Interviewer: The target is a DNA-binding Xre family transcriptional regulator from Actinomycetes, possibly one domain of it: MTGDGTALPLPKTSAAGEAHEMTCMDYRWRLREVMAGRGMFSTTDLRPLLAERGIDLSPSQVYRLVAEKPERLSLRTLMALLDILDCTMEDLIEPLPARSSGADGDARRN

The starting antibody Fv, numbered sequentially along its heavy chain (HC) and light chain (LC), is: VH: EVQLVESGGGLVQPGRSLRLSCTASGFSIRNSLMDWVRQAPGKGLEWVAEIISFPGTIHTEYAESVKGRFTISRDDSKSIVYLQMNSLRTEDTALYYCTRRSYTLNEEGQWVPSEVWGKGTTVTVSS VL: DIQMTQSPSSVSASVGDRVTITCRASQSIHKELNWYQQKPGKAPKLLIYKATNLESGVPSRFSGSGSGTDFTLTISSLQPEDFASYFCQQLLDFPFTFGGGTKVEME

A model of the two together, with the target as the first chain:
């Protein structure tokens, strides 16, 4: 059995420089880590399991789901992932608190 | 120590069946993806089959060349992965490896692969 | 199936030489590619995973590069223990096809 994964923190910053986009909490997408804890090395190992649950994605779409942080995620896909991986929403989506406002985060959320 | 030991190879005639076993020790196969890979004499490597399991579901995948003829399965209580090979053909002649793909944490806290390969078992299909 | 075209099929080289082996996928596989070393009578050994990451215990003279369809394994200064066969494998989609292999042999 592999060791249990600790998520690598991947801090997020706003891409655009508008003030109001900095007010949101960020998040870390932990799908790759949860998959690693189950011994799923290849992203395509997830694809037939999603298909069994009615989520039909191409190999590249599954790759991006695993390797990239989604801006949108359907509840159907989320529930399928929880069922496949026997995990909780908090295992997959880790909220990141906004930076402290006094020193580094008045209107920004990082 | 982590090991995979294949057995069950031999000389058989075309059209016959053979069952290979892969005995795992030093780890549980329940949380591992297990594969069969073969290598014909003097040739390259060919992926054959994979078994993925998780609570309530087992999924298998096969190379097109063996689909419908070969079946991968496992017995978690015995820590054995099987490859049932039916309707054998001369082109199935190969050294058959079983492998496990897994992950471990390194000192930097990163998930890295941990692969285990057996030494293989030889299947010869000849009339 | 994703075809993996590996070249050259063999290379004759001397200790100290720089050796370059390439694999080309028939469609983008992103970085889902492993490199393996195989010595006669032995099982394959993982060298490089996800195109560029060196497996633990593999000497730093081995490196991998590439993304998408074109991938390269480089041995910067060939050592006597590096005479072996090398294979790439794509891991994006079933079946997980291998390249045809490259035999690195003593000149």
């Amino acid at each position: 059995m592999t060791g249990d994964g600790t998520a690598l923190p991947l801090p997020k910053t706003s891409a655009a420089g508008e003030a109001h986009e900095m007010t949101c909490m960020d998040y870390r997408w932990r799908l790759r880590e949860v998959m690693a804890g189950r011994g799923m090395f290849s992203t395509t190992d997830l694809r037939p399991l999603l298909a069994e649950r009615g989520i039909d994605l191409s190999p590249s779409q599954v790759y991006r789901l695993v390797a990239e942080k989604p801006e949108r995620l359907s509840l159907r896909t989320l529930m399928a992932l929880l069922d496949i991986l026997d995990c909780t929403m908090e295992d997959l989506i880790e909220p990141l608190p906004a930076r402290s406002s006094g020193a580094d985060g008045d209107a920004r959320r990082n | 120590e982590v090991q995979l030991v294949e057995s069950g190879g031999g000389l058989v005639q075309p059209g016959r069946s053979l069952r290979l076993s892969c005995t795992a020790s030093g780890f549980s196969i329940r949380n591992s993806l297990m594969d069969w890979v073969r290598q014909a004499p003097g040739k390259g490597l060919e992926w054959v089959a994979e078994i993925i399991s998780f609570p309530g579901t087992i999924h298998t995948e096969y190379a097109e060349s063996v689909k419908g003829r070969f079946t991968i399965s496992r017995d978690d209580s015995k820590s054995i992965v099987y490859l049932q090979m039916n309707s054998l053909r001369t082109e199935d002649t190969a050294l058959y490896y079983c492998t496990r793909r897994s992950y471990t944490l390194n000192e930097e806290g990163q998930w890295v692969p941990s692969e285990v390969w057996g030494k293989g078992t030889t299947v010869t299909v000849s009339s | 199936d994703i075809q993996m075209t590996q070249s050259p099929s063999s290379v004759s080289a001397s200790v100290g030489d720089r050796v370059t082996i390439t694999c080309r996928a028939s469609q983008s596989i992103h970085k889902e590619l492993n490199w393996y070393q195989q010595k006669p009578g032995k099982a394959p050994k993982l060298l490089i995973y996800k195109a560029t990451n060196l497996e633990s215990g593999v000497p730093s003279r081995f490196s991998g590069s590439g993304s998408g369809t074109d991938f390269t394994l480089t041995i910067s200064s060939l050592q006597p223990e590096d005479f072996a066969s090398y294979f790439c494998q794509q891991l994006l989609d079933f079946p997980f096809t291998f390249g045809g292999g490259t035999k690195v042999e003593m000149e």

Designer: Every structure and change in binding here is a prediction, not a measurement.

Interviewer: What does the first mutant, HC Leu33Tyr/Pro55Leu, do?

Designer: HC Leu33, in CDR-H1, rests against target Gly39, Met40 and Asp45, while HC Pro55, in CDR-H2, only grazes target Arg38. The pair is predicted to improve binding greatly, and this mutant becomes the parent. The pose shifts. The tyrosine lies against target Phe41, Ser42 and Asp45, hydrogen-bonding to the aspartate and to the backbone of the other two, and the leucine meets target Arg38 and Met40. HC Glu50 also no longer sits near the like charge of target Asp45. All of this plausibly helps, but neither edit can be credited alone.

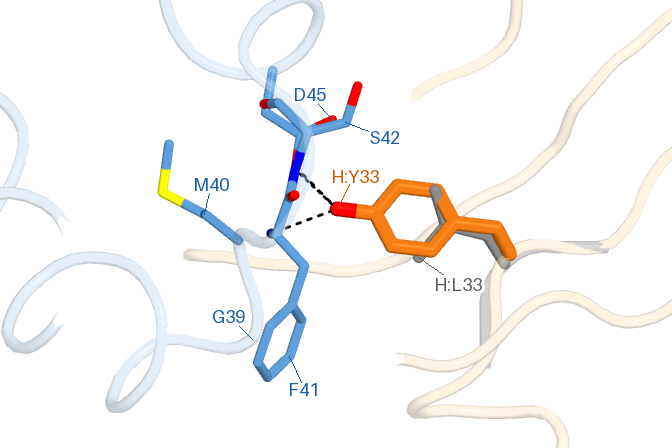
HC Leu33Tyr, with the old binder laid onto the new pose, the old side chain gray, the new one orange, and target Gly39, Met40, Phe41, Ser42 and Asp45 blue. In every panel, a dashed line is a polar contact in that particular model; the text counts only contacts that most of the models share.

Interviewer: What about HC Phe54Trp?

Designer: In the parent, this CDR-H2 phenylalanine touches target Met40 and Asp45. The mutant ranks far worse. It has no reliable pose to read contacts from, though the larger ring may simply not fit.

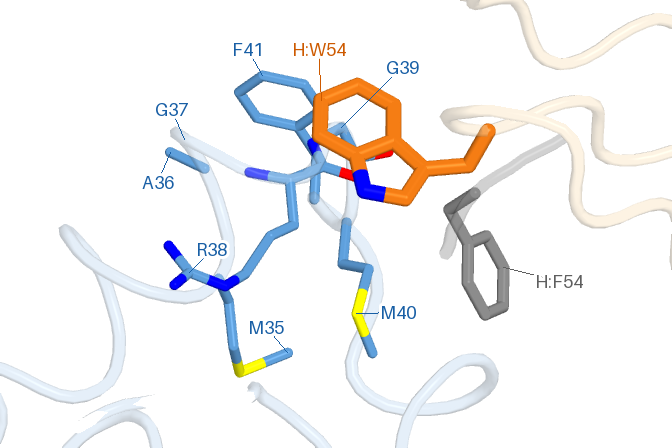
HC Phe54Trp laid onto the parent's pose, beside target residues Met35 through Phe41.

Interviewer: How does HC Tyr33Lys fare?

Designer: The tyrosine packs and hydrogen-bonds at target Phe41, Ser42 and Asp45. With lysine, the modelled interaction gets much weaker. Lysine forms a salt bridge with target Asp45 and a hydrogen bond to Ser42, but loses Phe41, and HC Leu55 comes away from target Arg38 and Met40. A complementary charge apparently cannot replace a ring that both packs and carries a hydroxyl to the backbone.

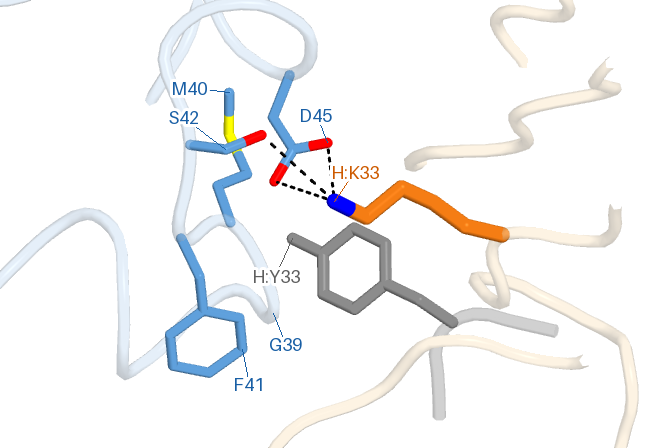
HC Tyr33Lys with target Gly39, Met40, Phe41, Ser42 and Asp45.

Interviewer: And HC Gly109Arg, in CDR-H3?

Designer: The glycine's backbone hydrogen-bonds to target Arg32. This mutant is a far poorer predicted binder, and its placement is uncertain. A positive side chain near target Arg32 could be repelled, or the loop may need glycine's flexibility.

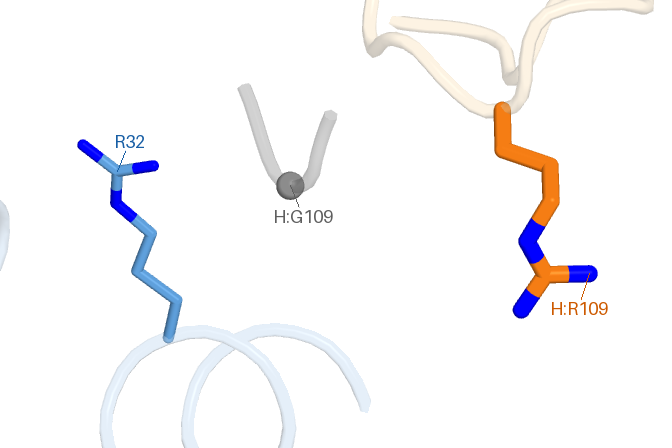
HC Gly109Arg laid onto the parent's pose, with target Arg32.

Interviewer: What happens with HC Phe54Ile?

Designer: It replaces the ring lying against target Met40 and Asp45. The mutant is predicted to bind more tightly and becomes the parent. Isoleucine keeps both contacts, and HC His59 gains one with target Pro48. Given the tryptophan result, a compact hydrophobic side chain seems to suit this spot better than a bulky aromatic one.

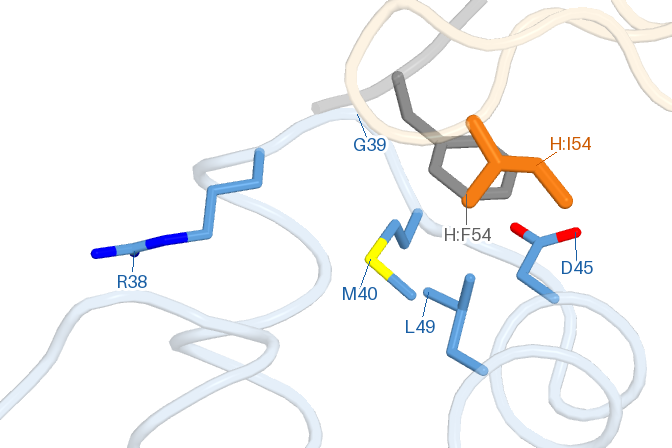
HC Phe54Ile with target Arg38, Gly39, Met40, Asp45 and Leu49.

Interviewer: On the light chain, what does LC His30Phe do?

Designer: This CDR-L1 histidine hydrogen-bonds to target Ser60 and sits against Ser60, Tyr63 and Arg64. Predicted binding is about the same, so the parent stays. Phenylalanine touches the same residues without the hydrogen bond, suggesting that the ring's packing matters more than that bond.

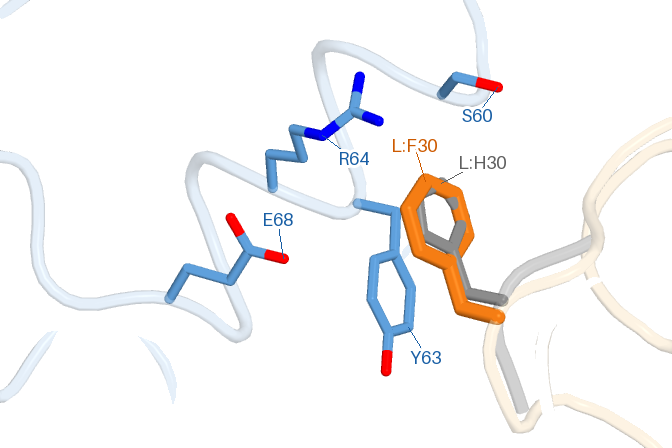
LC His30Phe with target Ser60, Tyr63, Arg64 and Glu68.

Interviewer: And LC Leu91Thr, in CDR-L3?

Designer: The leucine only brushes target Thr44. The mutant ranks about level with the parent and is not kept. Threonine makes equally little contact, which is probably why the swap matters so little.

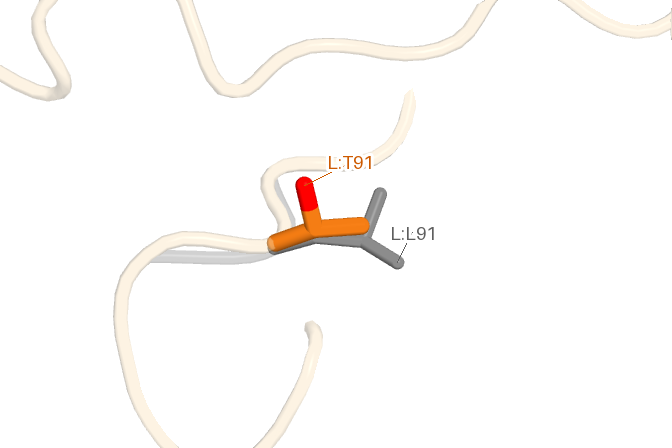
LC Leu91Thr, with no target residue close enough to draw.

Interviewer: What comes of HC Tyr103Met/LC Phe94Thr?

Designer: HC Tyr103 leans on target Phe41, and LC Phe94 on target Thr44. Together the edits are predicted to impair binding severely. Methionine still reaches target Phe41, whereas the new threonine has no lasting contact. That makes the loss of the LC ring a suspect, although the two effects are not separated.

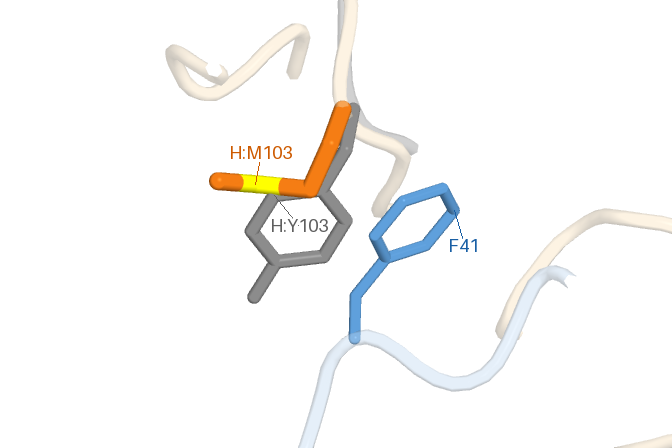
HC Tyr103Met with target Phe41.

Interviewer: How about HC Tyr103Asn on its own?

Designer: Again the edit removes the ring beside target Phe41. The modelled interaction is essentially unchanged, and the parent keeps its tyrosine. Asparagine maintains the contact, so an aromatic residue seems unnecessary here. This points further toward LC Phe94Thr in the previous mutant, without clearing the methionine.

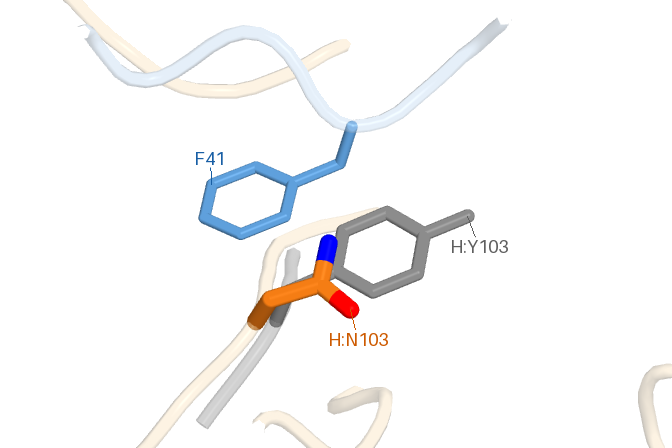
HC Tyr103Asn with target Phe41.

Interviewer: What does LC Lys50Arg change?

Designer: This CDR-L2 lysine lies near target Arg32, another positive charge. The mutant ranks much like the parent and is set aside. Arginine leaves the like charges close together, so any repulsion presumably persists.

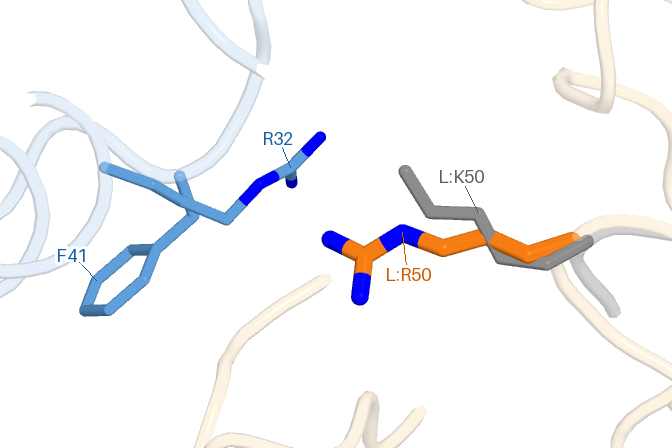
LC Lys50Arg with target Arg32 and Phe41.

Interviewer: And HC Trp111Ile/LC Phe94Leu?

Designer: HC Trp111 covers target Ala36 and Phe41, while LC Phe94 meets target Thr44. The mutant is predicted to bind more weakly. Isoleucine keeps target Phe41 and trades Ala36 for Arg32, and the leucine finds no steady partner. New contacts elsewhere, with target Leu49 and Glu33, apparently do not compensate. Losing either ring, or both, could be responsible.

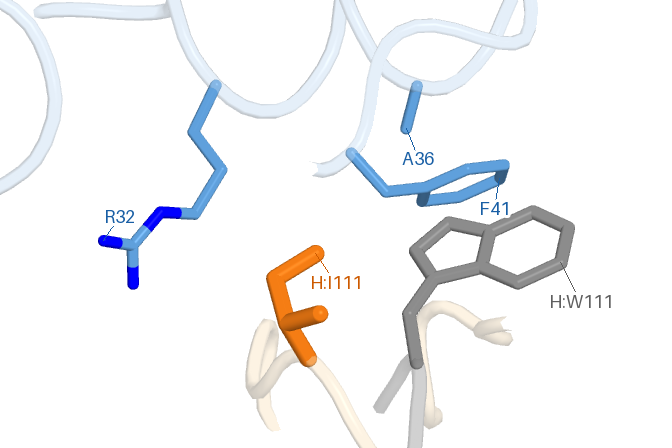
HC Trp111Ile with target Arg32, Ala36 and Phe41.

Interviewer: How does HC Ser28Thr/LC Asp93Glu compare?

Designer: HC Ser28 has no stable target contact, while LC Asp93 forms a salt bridge with target Arg47 and touches Pro59. Predicted binding hardly moves, and neither edit is kept. The threonine stays uninvolved, and glutamate retains target Pro59 but loses the salt bridge, which may therefore contribute little.

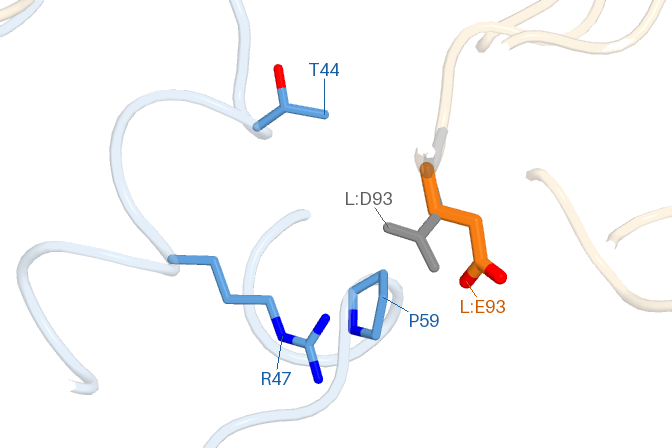
LC Asp93Glu with target Thr44, Arg47 and Pro59.

Interviewer: What about HC Ile54Leu/LC His30Val?

Designer: HC Ile54 contacts target Met40 and Asp45, and LC His30 contacts target Ser60, Tyr63 and Arg64. The modelled interaction gets far weaker. Leucine loses target Met40, and HC His59 leaves target Pro48. Valine gives up target Arg64 and the hydrogen bond to Ser60. Leucine's different branching or valine's shorter reach could explain it, but neither edit is tested alone.

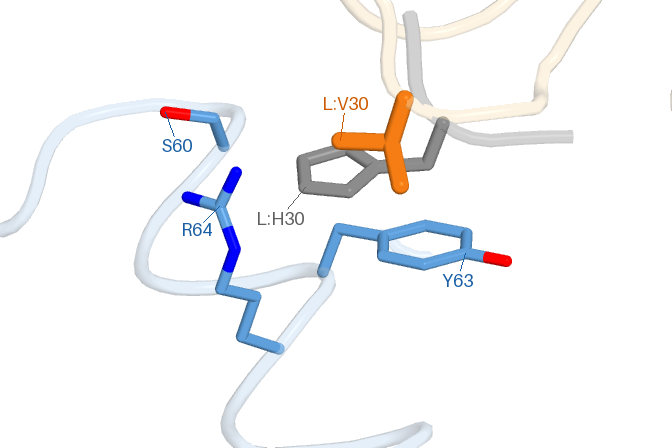
LC His30Val with target Ser60, Tyr63 and Arg64.

Interviewer: What is the effect of HC His59Val/LC Leu92Pro?

Designer: HC His59 rests on target Pro48, and LC Leu92 on target Pro59 and Tyr63. This mutant ranks much worse, with no dependable pose. Proline might distort CDR-L3, or valine might fall short of target Pro48, but there are no contacts to confirm either idea.

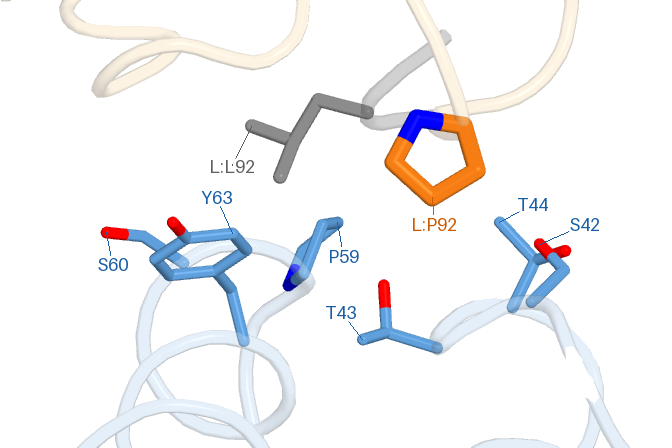
LC Leu92Pro laid onto the parent's pose, with target Ser42, Thr43, Thr44, Pro59, Ser60 and Tyr63.

Interviewer: And HC Leu55Trp/Tyr103Leu?

Designer: HC Leu55 sits among target Arg38, Met40 and Ile84, and HC Tyr103 against target Phe41. The result is a much poorer predicted binder that cannot be placed with confidence. Since HC position 103 tolerates asparagine, crowding by tryptophan seems the likelier cause, though the new leucine may contribute.

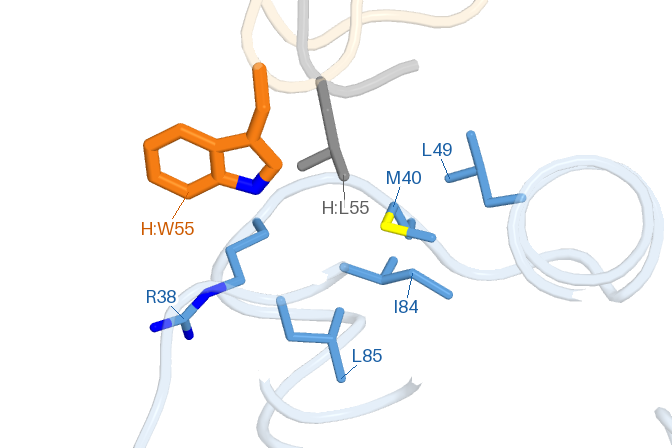
HC Leu55Trp with target Arg38, Met40, Leu49, Ile84 and Leu85.

Interviewer: What does HC Ser102Thr do?

Designer: This CDR-H3 serine makes no consistent contact with the target. The mutant ranks about the same, and the parent stands. Threonine does not engage the target either, so its extra methyl group probably has little to act on.

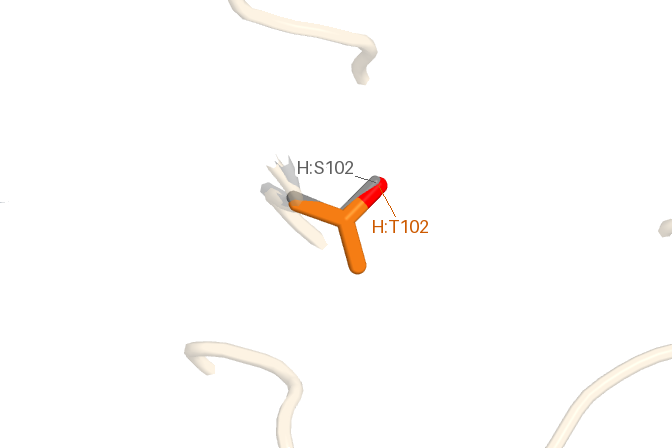
HC Ser102Thr, with no target residue near enough to show.

Interviewer: Which design is best overall?

Designer: The one carrying HC Leu33Tyr/Phe54Ile/Pro55Leu, which has a confidently modelled interface and is predicted to bind far more tightly than the start: VH: EVQLVESGGGLVQPGRSLRLSCTASGFSIRNSYMDWVRQAPGKGLEWVAEIISILGTIHTEYAESVKGRFTISRDDSKSIVYLQMNSLRTEDTALYYCTRRSYTLNEEGQWVPSEVWGKGTTVTVSS VL: DIQMTQSPSSVSASVGDRVTITCRASQSIHKELNWYQQKPGKAPKLLIYKATNLESGVPSRFSGSGSGTDFTLTISSLQPEDFASYFCQQLLDFPFTFGGGTKVEME

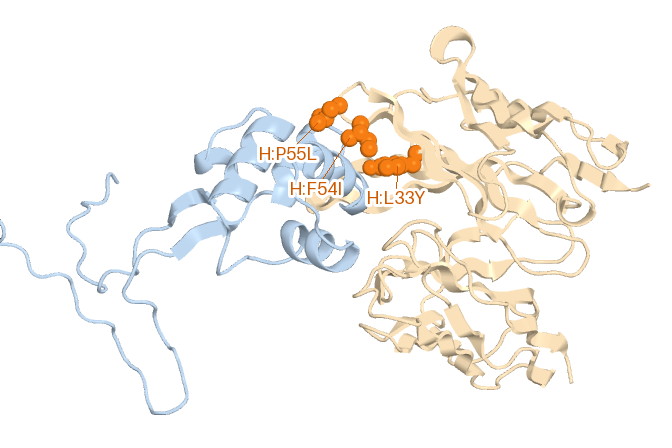
The whole final complex, with the target pale blue, the binder pale orange and the side chains that differ from the start as orange spheres.

Interviewer: So what does this target want from a binder?

Designer: The predictions favor a close fit around the target's Gly39 to Ser42 loop and the neighboring Asp45. Tyrosine at HC 33 supplies both packing and hydrogen bonds there. Beside it, medium-sized hydrophobic side chains do best: HC Ile54 against target Met40 and Asp45, and HC Leu55 against target Arg38, Met40 and Ile84. At LC 30, either histidine or phenylalanine spans target Ser60, Tyr63 and Arg64.

They also favor keeping HC Gly109 and, on the weaker evidence of paired edits, HC Trp111, HC His59, LC Leu92 and LC Phe94. The changes to avoid are tryptophan at HC 54 and probably HC 55, lysine at HC 33, arginine at HC 109, and possibly proline at LC 92. Adding a salt bridge does not rescue one mutant, and losing one scarcely affects another, so shape and packing appear to count for more here than charge pairing.